Scientist: How does a nanobody grip a greasy helical surface bordered by charged side chains? That is the problem at this site on the DUF4303 domain-containing protein from Moraxella.

The target is: MSDLTDIKEVLQQCASVPTSLLDGIGYDGKCDLVADVLFPVLGWDSDNNYQTPADGQFMEYMEWKEPYLDFDKFALVKQRDIAIEDEFLEHYAQICGDDDDEDDDFDGADINMMFDAMIQKQIARFEAMRELFFNYFNEQLAGHGLKLVELGSHENAFFLLVHNNDDDIKKLTEAFANYDVTVSAG

The starting nanobody is: QVQLVESGGGLVQPGGSLRLSCAASGSLSSIDSIGWYRQAPGKQRELVAHIILFGNIVYADSVKGRFTISRDNAKNTVYLQMNSLKPEDTAVYYCNEAKYYYDRRTGEVITTYVSWGQGTQVTVSS

Modelled complex:
Amino acid sequence: MSDLTDIKEVLQQCASVPTSLLDGIGYDGKCDLVADVLFPVLGWDSDNNYQTPADGQFMEYMEWKEPYLDFDKFALVKQRDIAIEDEFLEHYAQICGDDDDEDDDFDGADINMMFDAMIQKQIARFEAMRELFFNYFNEQLAGHGLKLVELGSHENAFFLLVHNNDDDIKKLTEAFANYDVTVSAG
Amino acid sequence: QVQLVESGGGLVQPGGSLRLSCAASGSLSSIDSIGWYRQAPGKQRELVAHIILFGNIVYADSVKGRFTISRDNAKNTVYLQMNSLKPEDTAVYYCNEAKYYYDRRTGEVITTYVSWGQGTQVTVSS
């Protein structure tokens, strides 16, 4: 059983996470540190699983089956009153709205090919959304001293918004590596 | 194990309509693919219509424009509205559901669960 002192310290230092959100969390080595321990505290109000806390959240979660991310709900984005560029919003809307008039131009009647194509399209949409955040969103955030990173390589993506400081990101990466969690920016 | 229950089949004249229902015993929000296959005597089972990954819809070419699939998450039910029915639509219609896992390490998607209903007969005859 770990009390996560090292993780708590880097979250406070590198992501400005309030101490009050981190009090009482621990890690038993049996569950997933990112999905089961950190995200329920940093991404959702523990009493209201689908409500964003009034001060904003520090993590986001993106499902490959429904790749959606609420950028404006990050506490550090709200705190800095960051305006989102029209170009970013255009790309974001294209990815979300690309339900397109699919012509199923498969000559084969093989059901596996039809399902595979739909699944691969959804995976491509998920990866395009991740790439958007690492290519366009982080370029904008750099001007505000912020950077979006991904914790681990889970089936679905977990993001943390941090200060764009090389020493902080190094400390964060080293602390999470002790728990076999990678920290990546794309 | 989730039990799928089909209903709404029957005998109908060409040009008529039927609505099939598929009631899942579990929550539709936990299922990644649900919809309909059919099998006519002496033929292979074929896709009719499926809802996949939160609303992507696949139709067989032979039913596009005539059949509509929809779902009601509150009732855990999937519907197949069949209009302009033809004798070629005569078959046993099966409800089917599946779950998938995306393994980002390998780039592959794995089917982790599959279930089939017992089927409902649709007969289109004058």

Colleague: All structures and binding changes here come from computation, with nothing measured. Numbering runs sequentially along each chain, without an antibody scheme. The target's helical surface includes I111, F115, M118, I119, I123 and F126, bordered by W64 and K65 on one loop and by acidic E127, E150 and E155. The binder engages it mainly through CDR2 and CDR3.

Scientist: In the binder's CDR2, I52 lies against target F115, M118 and I119. What does I52→Y do?

Colleague: Predicted affinity decreases. The tyrosine reaches target I111 and M114 and keeps F115, but leaves M118 and I119. Binder H50 and V58 also lose contacts, so the ring may be too bulky here.

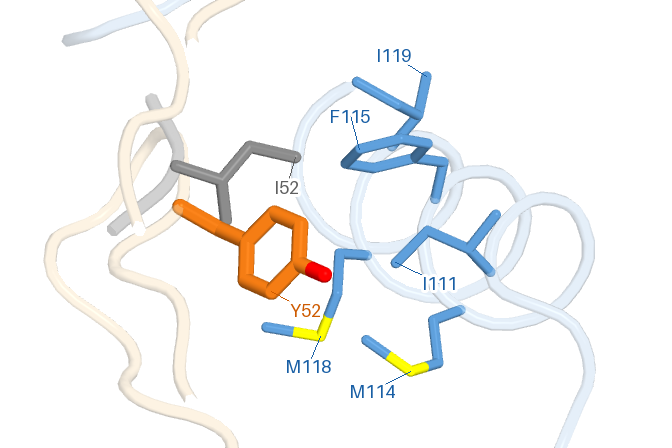
I52→Y beside target F115, M118 and I119, with the old side chain gray, the new one orange and target residues blue. These views use one predicted model apiece and draw its polar contacts as dashes; only those that persist from model to model count as bonds in the text.

Scientist: The binder's R104, in CDR3, forms a salt bridge with target E150, hydrogen-bonds to the H154 backbone and touches F126 and E155, close to positive R130. What about R104→I?

Colleague: Computed binding goes down sharply, and no reliable pose emerges. Isoleucine can supply neither polar interaction, which probably matters more than relieving repulsion from target R130.

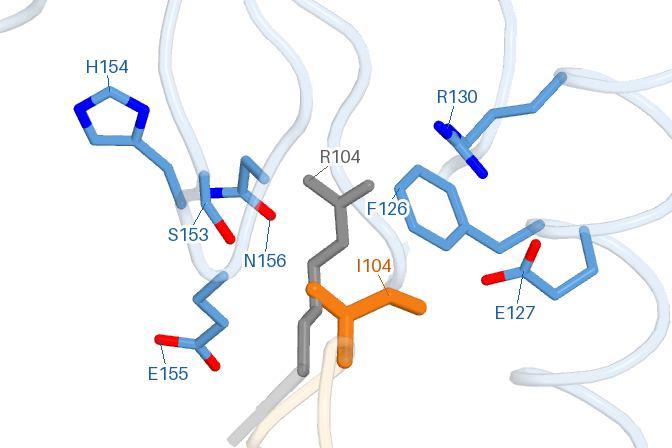
R104→I near target F126, R130, H154 and E155.

Scientist: Take I52→L/Y100→L/V114→G. In the binder's CDR3, Y100 touches target W64 and I119 and bonds through its backbone to K65, while V114 has no lasting contact.

Colleague: Predicted affinity increases, and this becomes the working design. Binder L100 preserves those interactions, L52 touches target F115 and M118, and G114 stays clear. Binder F54 gains W64, I119 and Q122, while L53 gives up W64 and Q122. The leucines may let F54 settle in, but this step cannot divide the credit.

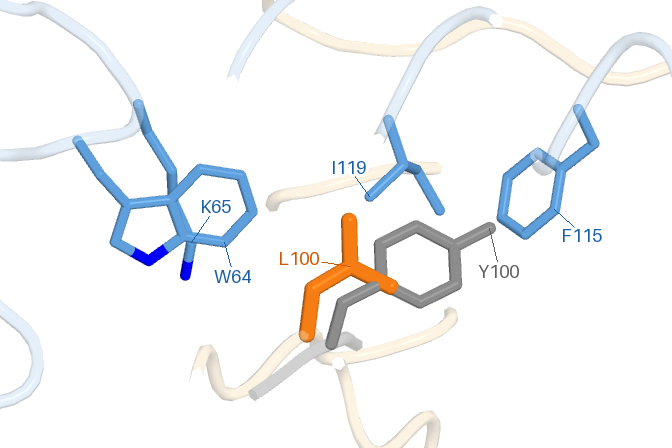
Y100→L among target W64, K65, F115 and I119.

Scientist: With binder L100 now against target W64 and I119, how does L100→N fare?

Colleague: There is a large decrease in predicted affinity. Asparagine keeps the same partners, but binder F54 loses target W64 and I119. Burying a polar amide between greasy groups is likely costly.

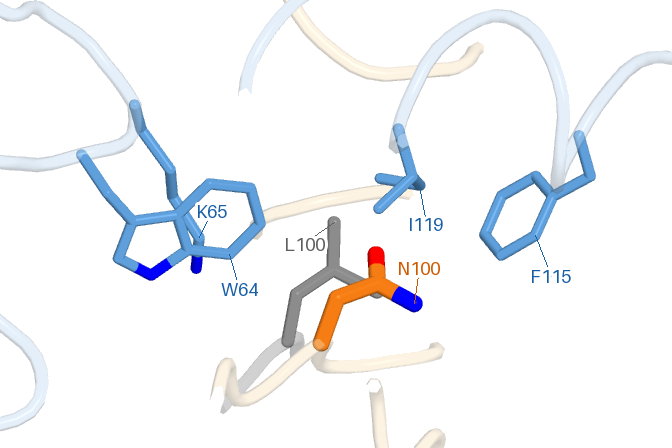
L100→N beside target W64, K65, F115 and I119.

Scientist: What about L52→I/N56→I/T112→D? Binder L52 touches target F115 and M118, N56 touches M118 and hydrogen-bonds to target D103, and T112 has no stable partner.

Colleague: Computed binding goes down. Binder I52 retains only F115, I56 keeps M118 without the hydrogen bond, and D112 makes no steady contact. Binder F54 again loses W64 and I119. Any of these losses could contribute.

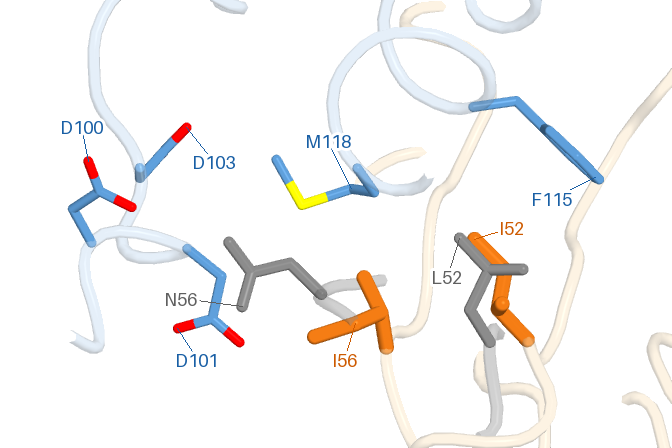
L52→I/N56→I near target D103, F115 and M118.

Scientist: The binder's Y102 rests on target W64, I123 and F126, hydrogen-bonds to E127, and bonds through its backbone to E155. What follows from Y102→R?

Colleague: Predicted affinity decreases steeply, with no trustworthy pose. Arginine could pair with the target's E127, but it probably replaces the aromatic ring poorly on that hydrophobic surface.

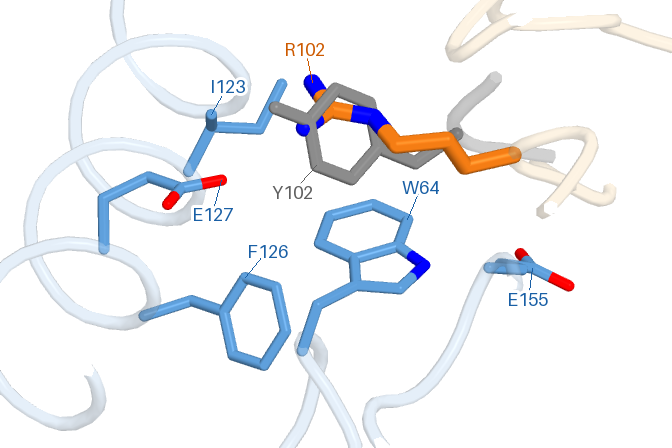
Y102→R laid onto the earlier design's pose, with target W64, I123, F126, E127 and E155.

Scientist: Binder G55 in CDR2 has no regular contact. And G55→A?

Colleague: Computed binding is essentially unchanged, so the working design keeps glycine. The new methyl touches target M118, while binder N56 loses M118 and R104 loses R130 and E155. Gains and losses may cancel.

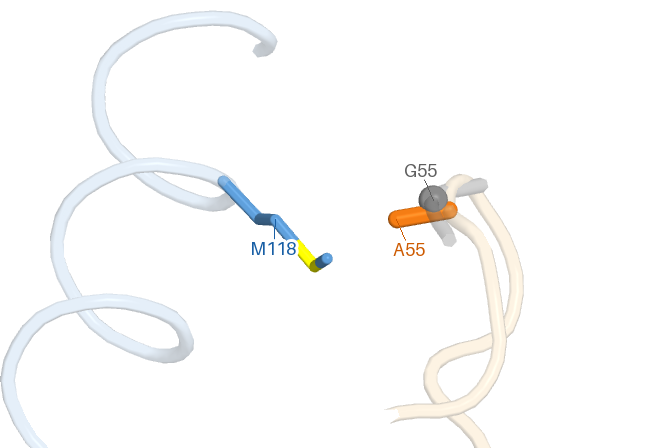
G55→A beside target M118.

Scientist: Consider L52→V/L53→F/N56→T. Binder L52 and N56 share target M118, with F115 and the D103 bond respectively, while L53 only grazes E66.

Colleague: This step lowers predicted affinity. Binder F53 gains target W64, K65 and Q122, and V52 keeps both partners, but T56 lacks the hydrogen bond and F54 loses W64 and I119. The neighboring phenylalanines may compete for one surface.

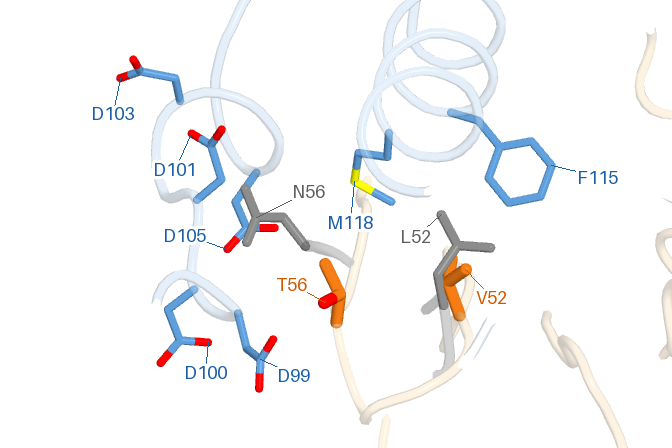
L52→V/N56→T near target D103, F115 and M118.

Scientist: What of F54→T/Y102→V/R105→S? Binder F54 contacts target W64, K65, I119 and Q122, Y102 sits on I123 and F126, and R105 brushes S153.

Colleague: Computed binding goes far down, and the model finds no convincing placement. Removing two interface rings at once is a plausible cause, though their shares are unknown.

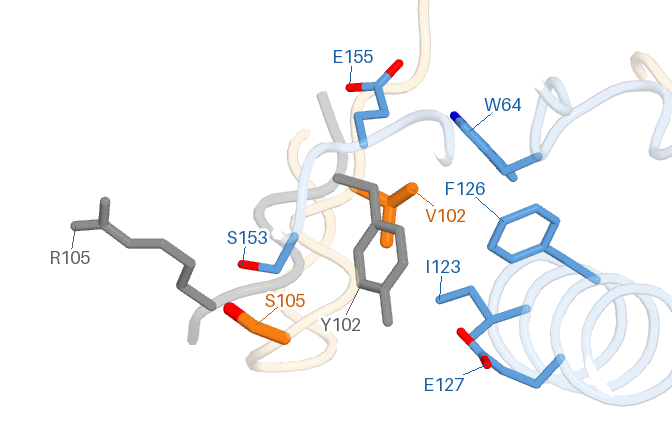
Y102→V/R105→S near target W64, I123, F126, E127 and S153.

Scientist: And L52→Y/L53→H/F54→I, where the binder's CDR2 meets target F115 and M118, skims E66, and lies on W64 and K65?

Colleague: Predicted affinity decreases greatly, and the pose shifts. Binder Y52 keeps only M118, H53 hardly reaches E66, and I54 just brushes K65 and E66. The loop seems to lose its seat beside the target's W64.

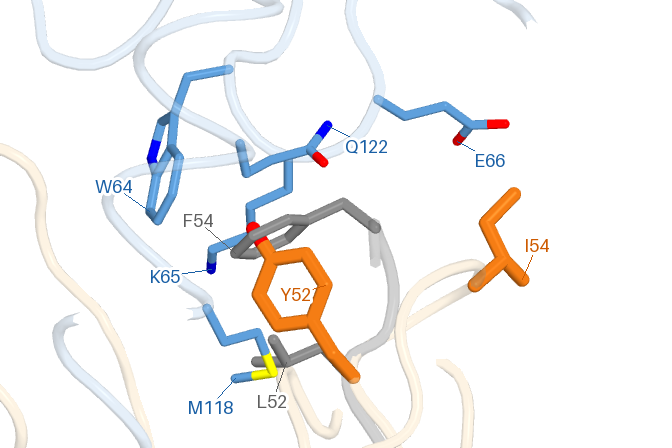
L52→Y/F54→I with the old binder laid onto the new pose, near target W64, K65, E66, M118 and Q122.

Scientist: Suppose L53→K/Y102→E/R104→N. Binder L53 is marginal at target E66, Y102 bonds to E127, and R104 pairs with E150.

Colleague: Computed binding goes down heavily, leaving no dependable pose. The mutations remove a ring and a salt bridge and would put an acid near the target's E127 and E155. All could plausibly hurt.

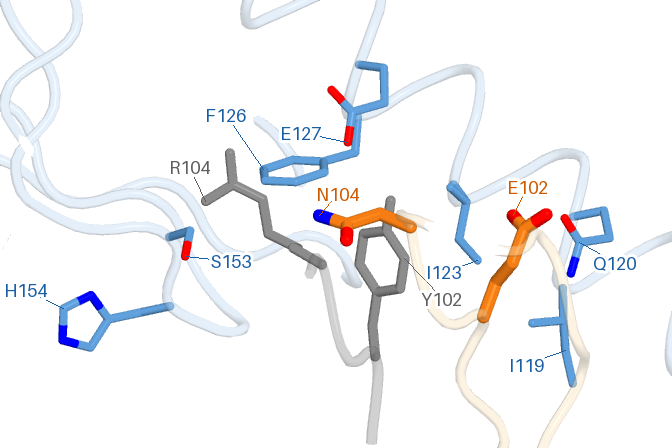
Y102→E/R104→N laid onto the earlier design's pose, near target I123, F126, E127 and H154.

Scientist: How about H50→W/F54→H/Y102→R? Binder H50 touches target F115, and the F54 and Y102 rings both contact W64.

Colleague: A large decrease in predicted affinity comes with a shifted pose. Binder W50 touches target F115 and M118, while H54 leaves its old partners to hydrogen-bond with E66. Binder R102 keeps the tyrosine's packing partners and forms a salt bridge with E127, which apparently cannot offset the disruption.

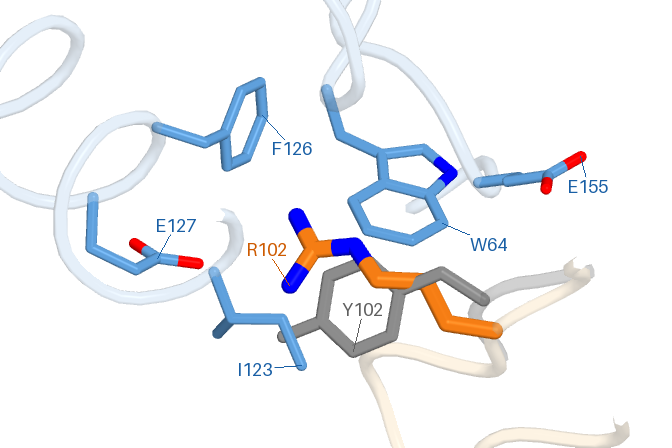
Y102→R among target W64, I123, F126, E127 and E155.

Scientist: What does L100→Y do alone, restoring the binder's original residue against target W64 and I119?

Colleague: Computed binding goes down, which supports leucine's part in the earlier gain. Tyrosine has the same partners and backbone bond, and binder V58 loses target I111. The contacts explain little, though a compact nonpolar side chain may fit better than either tyrosine or asparagine.

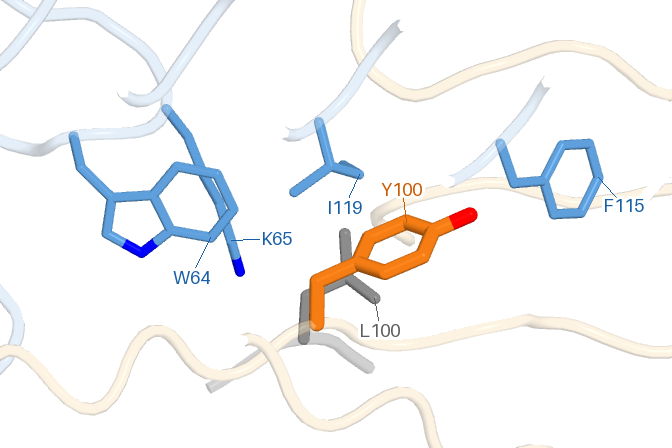
L100→Y beside target W64, K65, F115 and I119.

Scientist: Binder L53 scarcely reaches target E66. What happens with L53→I?

Colleague: Predicted affinity decreases. Isoleucine gains target K65, but binder H50 loses F115 and F54 loses I119. Branching next to the backbone may disturb how CDR2 sits.

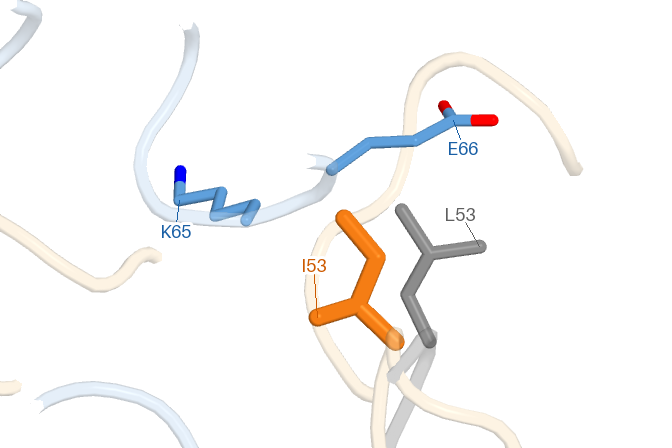
L53→I near target K65 and E66.

Scientist: Binder H50 touches only target F115. What about H50→F?

Colleague: Computed binding goes up, and the working design takes this mutation. Phenylalanine spans target I111, F115 and M118, and binder L100 now reaches F115 too. A nonpolar ring likely suits this greasy patch better than polar imidazole.

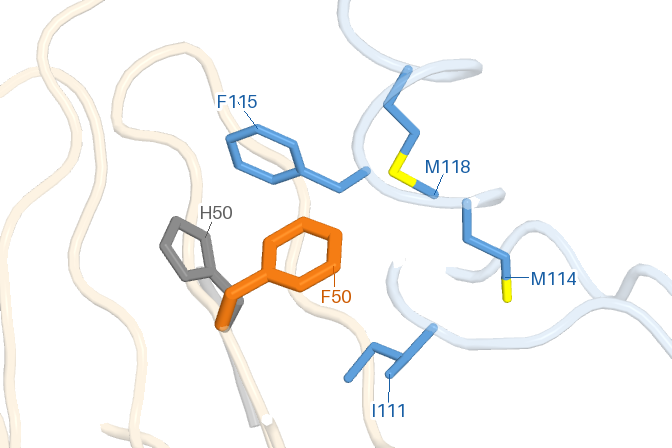
H50→F among target I111, M114, F115 and M118.

Scientist: Then F50→A/Y102→T/V109→I? Binder F50 covers that patch, Y102 lies on target W64, I123 and F126, and V109 touches I119 and I123.

Colleague: Predicted affinity decreases drastically, without a credible pose. Losing both rings probably strips away too much packing, and V109→I cannot be judged separately.

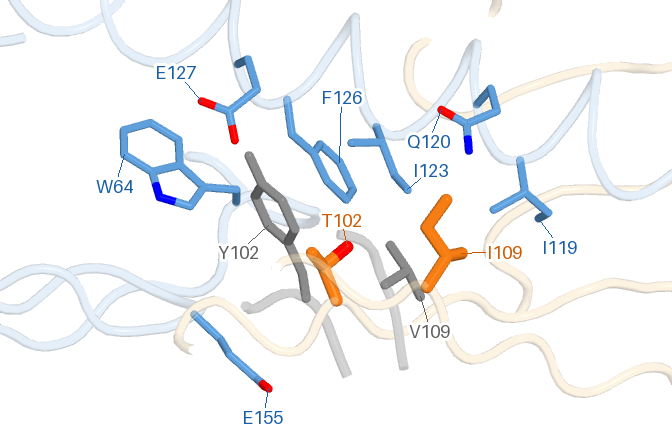
Y102→T/V109→I near target W64, I119, I123, F126 and E127.

Scientist: What about S33→G/L52→D/V58→I? Binder S33 in CDR1 grazes target F115, L52 touches F115 and M118, and V58 meets I111, M114 and M118.

Colleague: Computed binding goes down substantially as the pose moves. Binder I58 adds F115, but G33 has no steady partner, D52 barely reaches M118, and F50 loses I111. A carboxylate on this hydrophobic surface is the likeliest culprit, though it is not isolated.

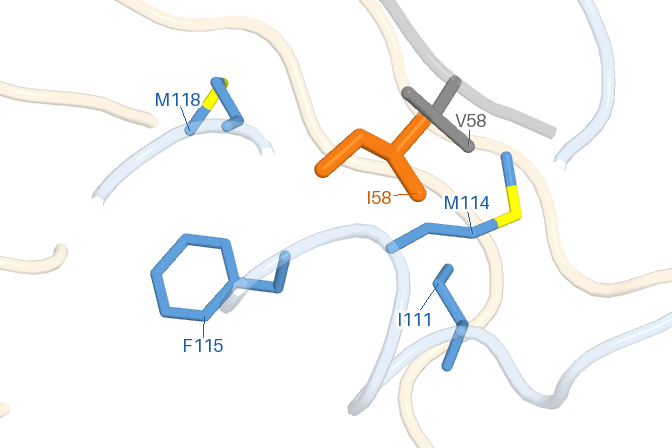
V58→I beside target I111, M114, F115 and M118.

Scientist: Binder R105 has no persistent contact in the working design. How does R105→S fare?

Colleague: Predicted affinity holds about level, and arginine stays. Serine only brushes target S153, so this side chain seems to contribute little.

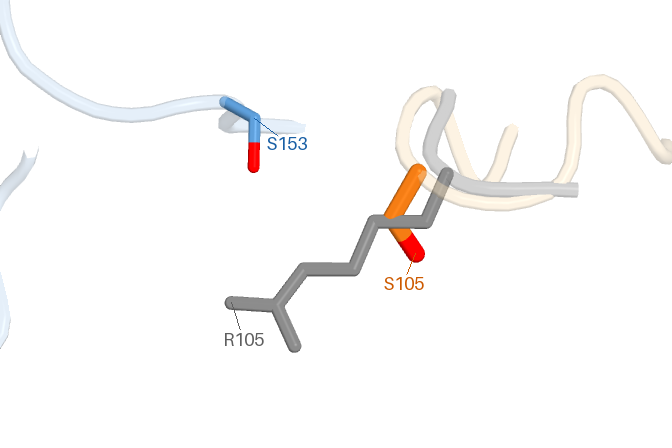
R105→S near target S153.

Scientist: Which design comes out best, then?

Colleague: The one carrying H50→F/I52→L/Y100→L/V114→G. Its predicted affinity is far above the start's, and its interface is modelled with confidence.

Its sequence is: QVQLVESGGGLVQPGGSLRLSCAASGSLSSIDSIGWYRQAPGKQRELVAFILLFGNIVYADSVKGRFTISRDNAKNTVYLQMNSLKPEDTAVYYCNEAKLYYDRRTGEVITTYGSWGQGTQVTVSS

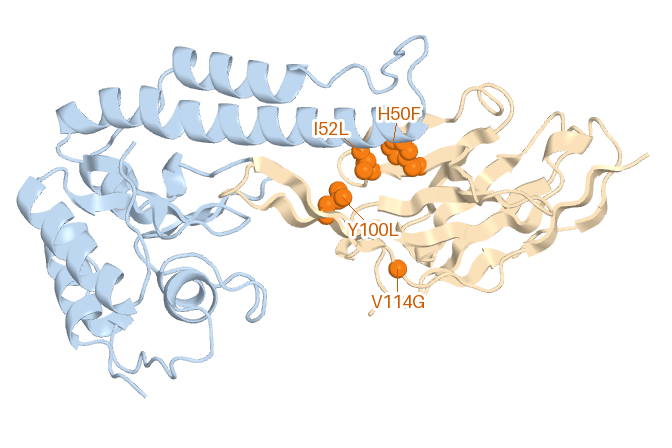
The whole final complex, with the target pale blue, the binder pale orange and side chains that differ from the start as orange spheres.

Scientist: What does this target want from a binder?

Colleague: The predictions favor well-fitted nonpolar side chains on the helical surface: binder F50, L52 and V58 over target I111, F115 and M118, and L100 against W64, F115 and I119. They favor keeping binder F54 beside target W64 and K65, though it changes only alongside other mutations.

Toward the acidic edge, they favor binder Y102, which combines ring packing with a hydrogen bond to target E127, and R104, which pairs with E150. Binder D32 retains a salt bridge to target K65, although no step tests it. Binder positions 55 and 105 tolerate the small residues tried.

They disfavor replacing binder Y102 or R104, putting an amide or a tyrosine at 100, a tyrosine or probably an acid at 52, or isoleucine at 53. New contacts tend not to help when neighboring residues lose their hold.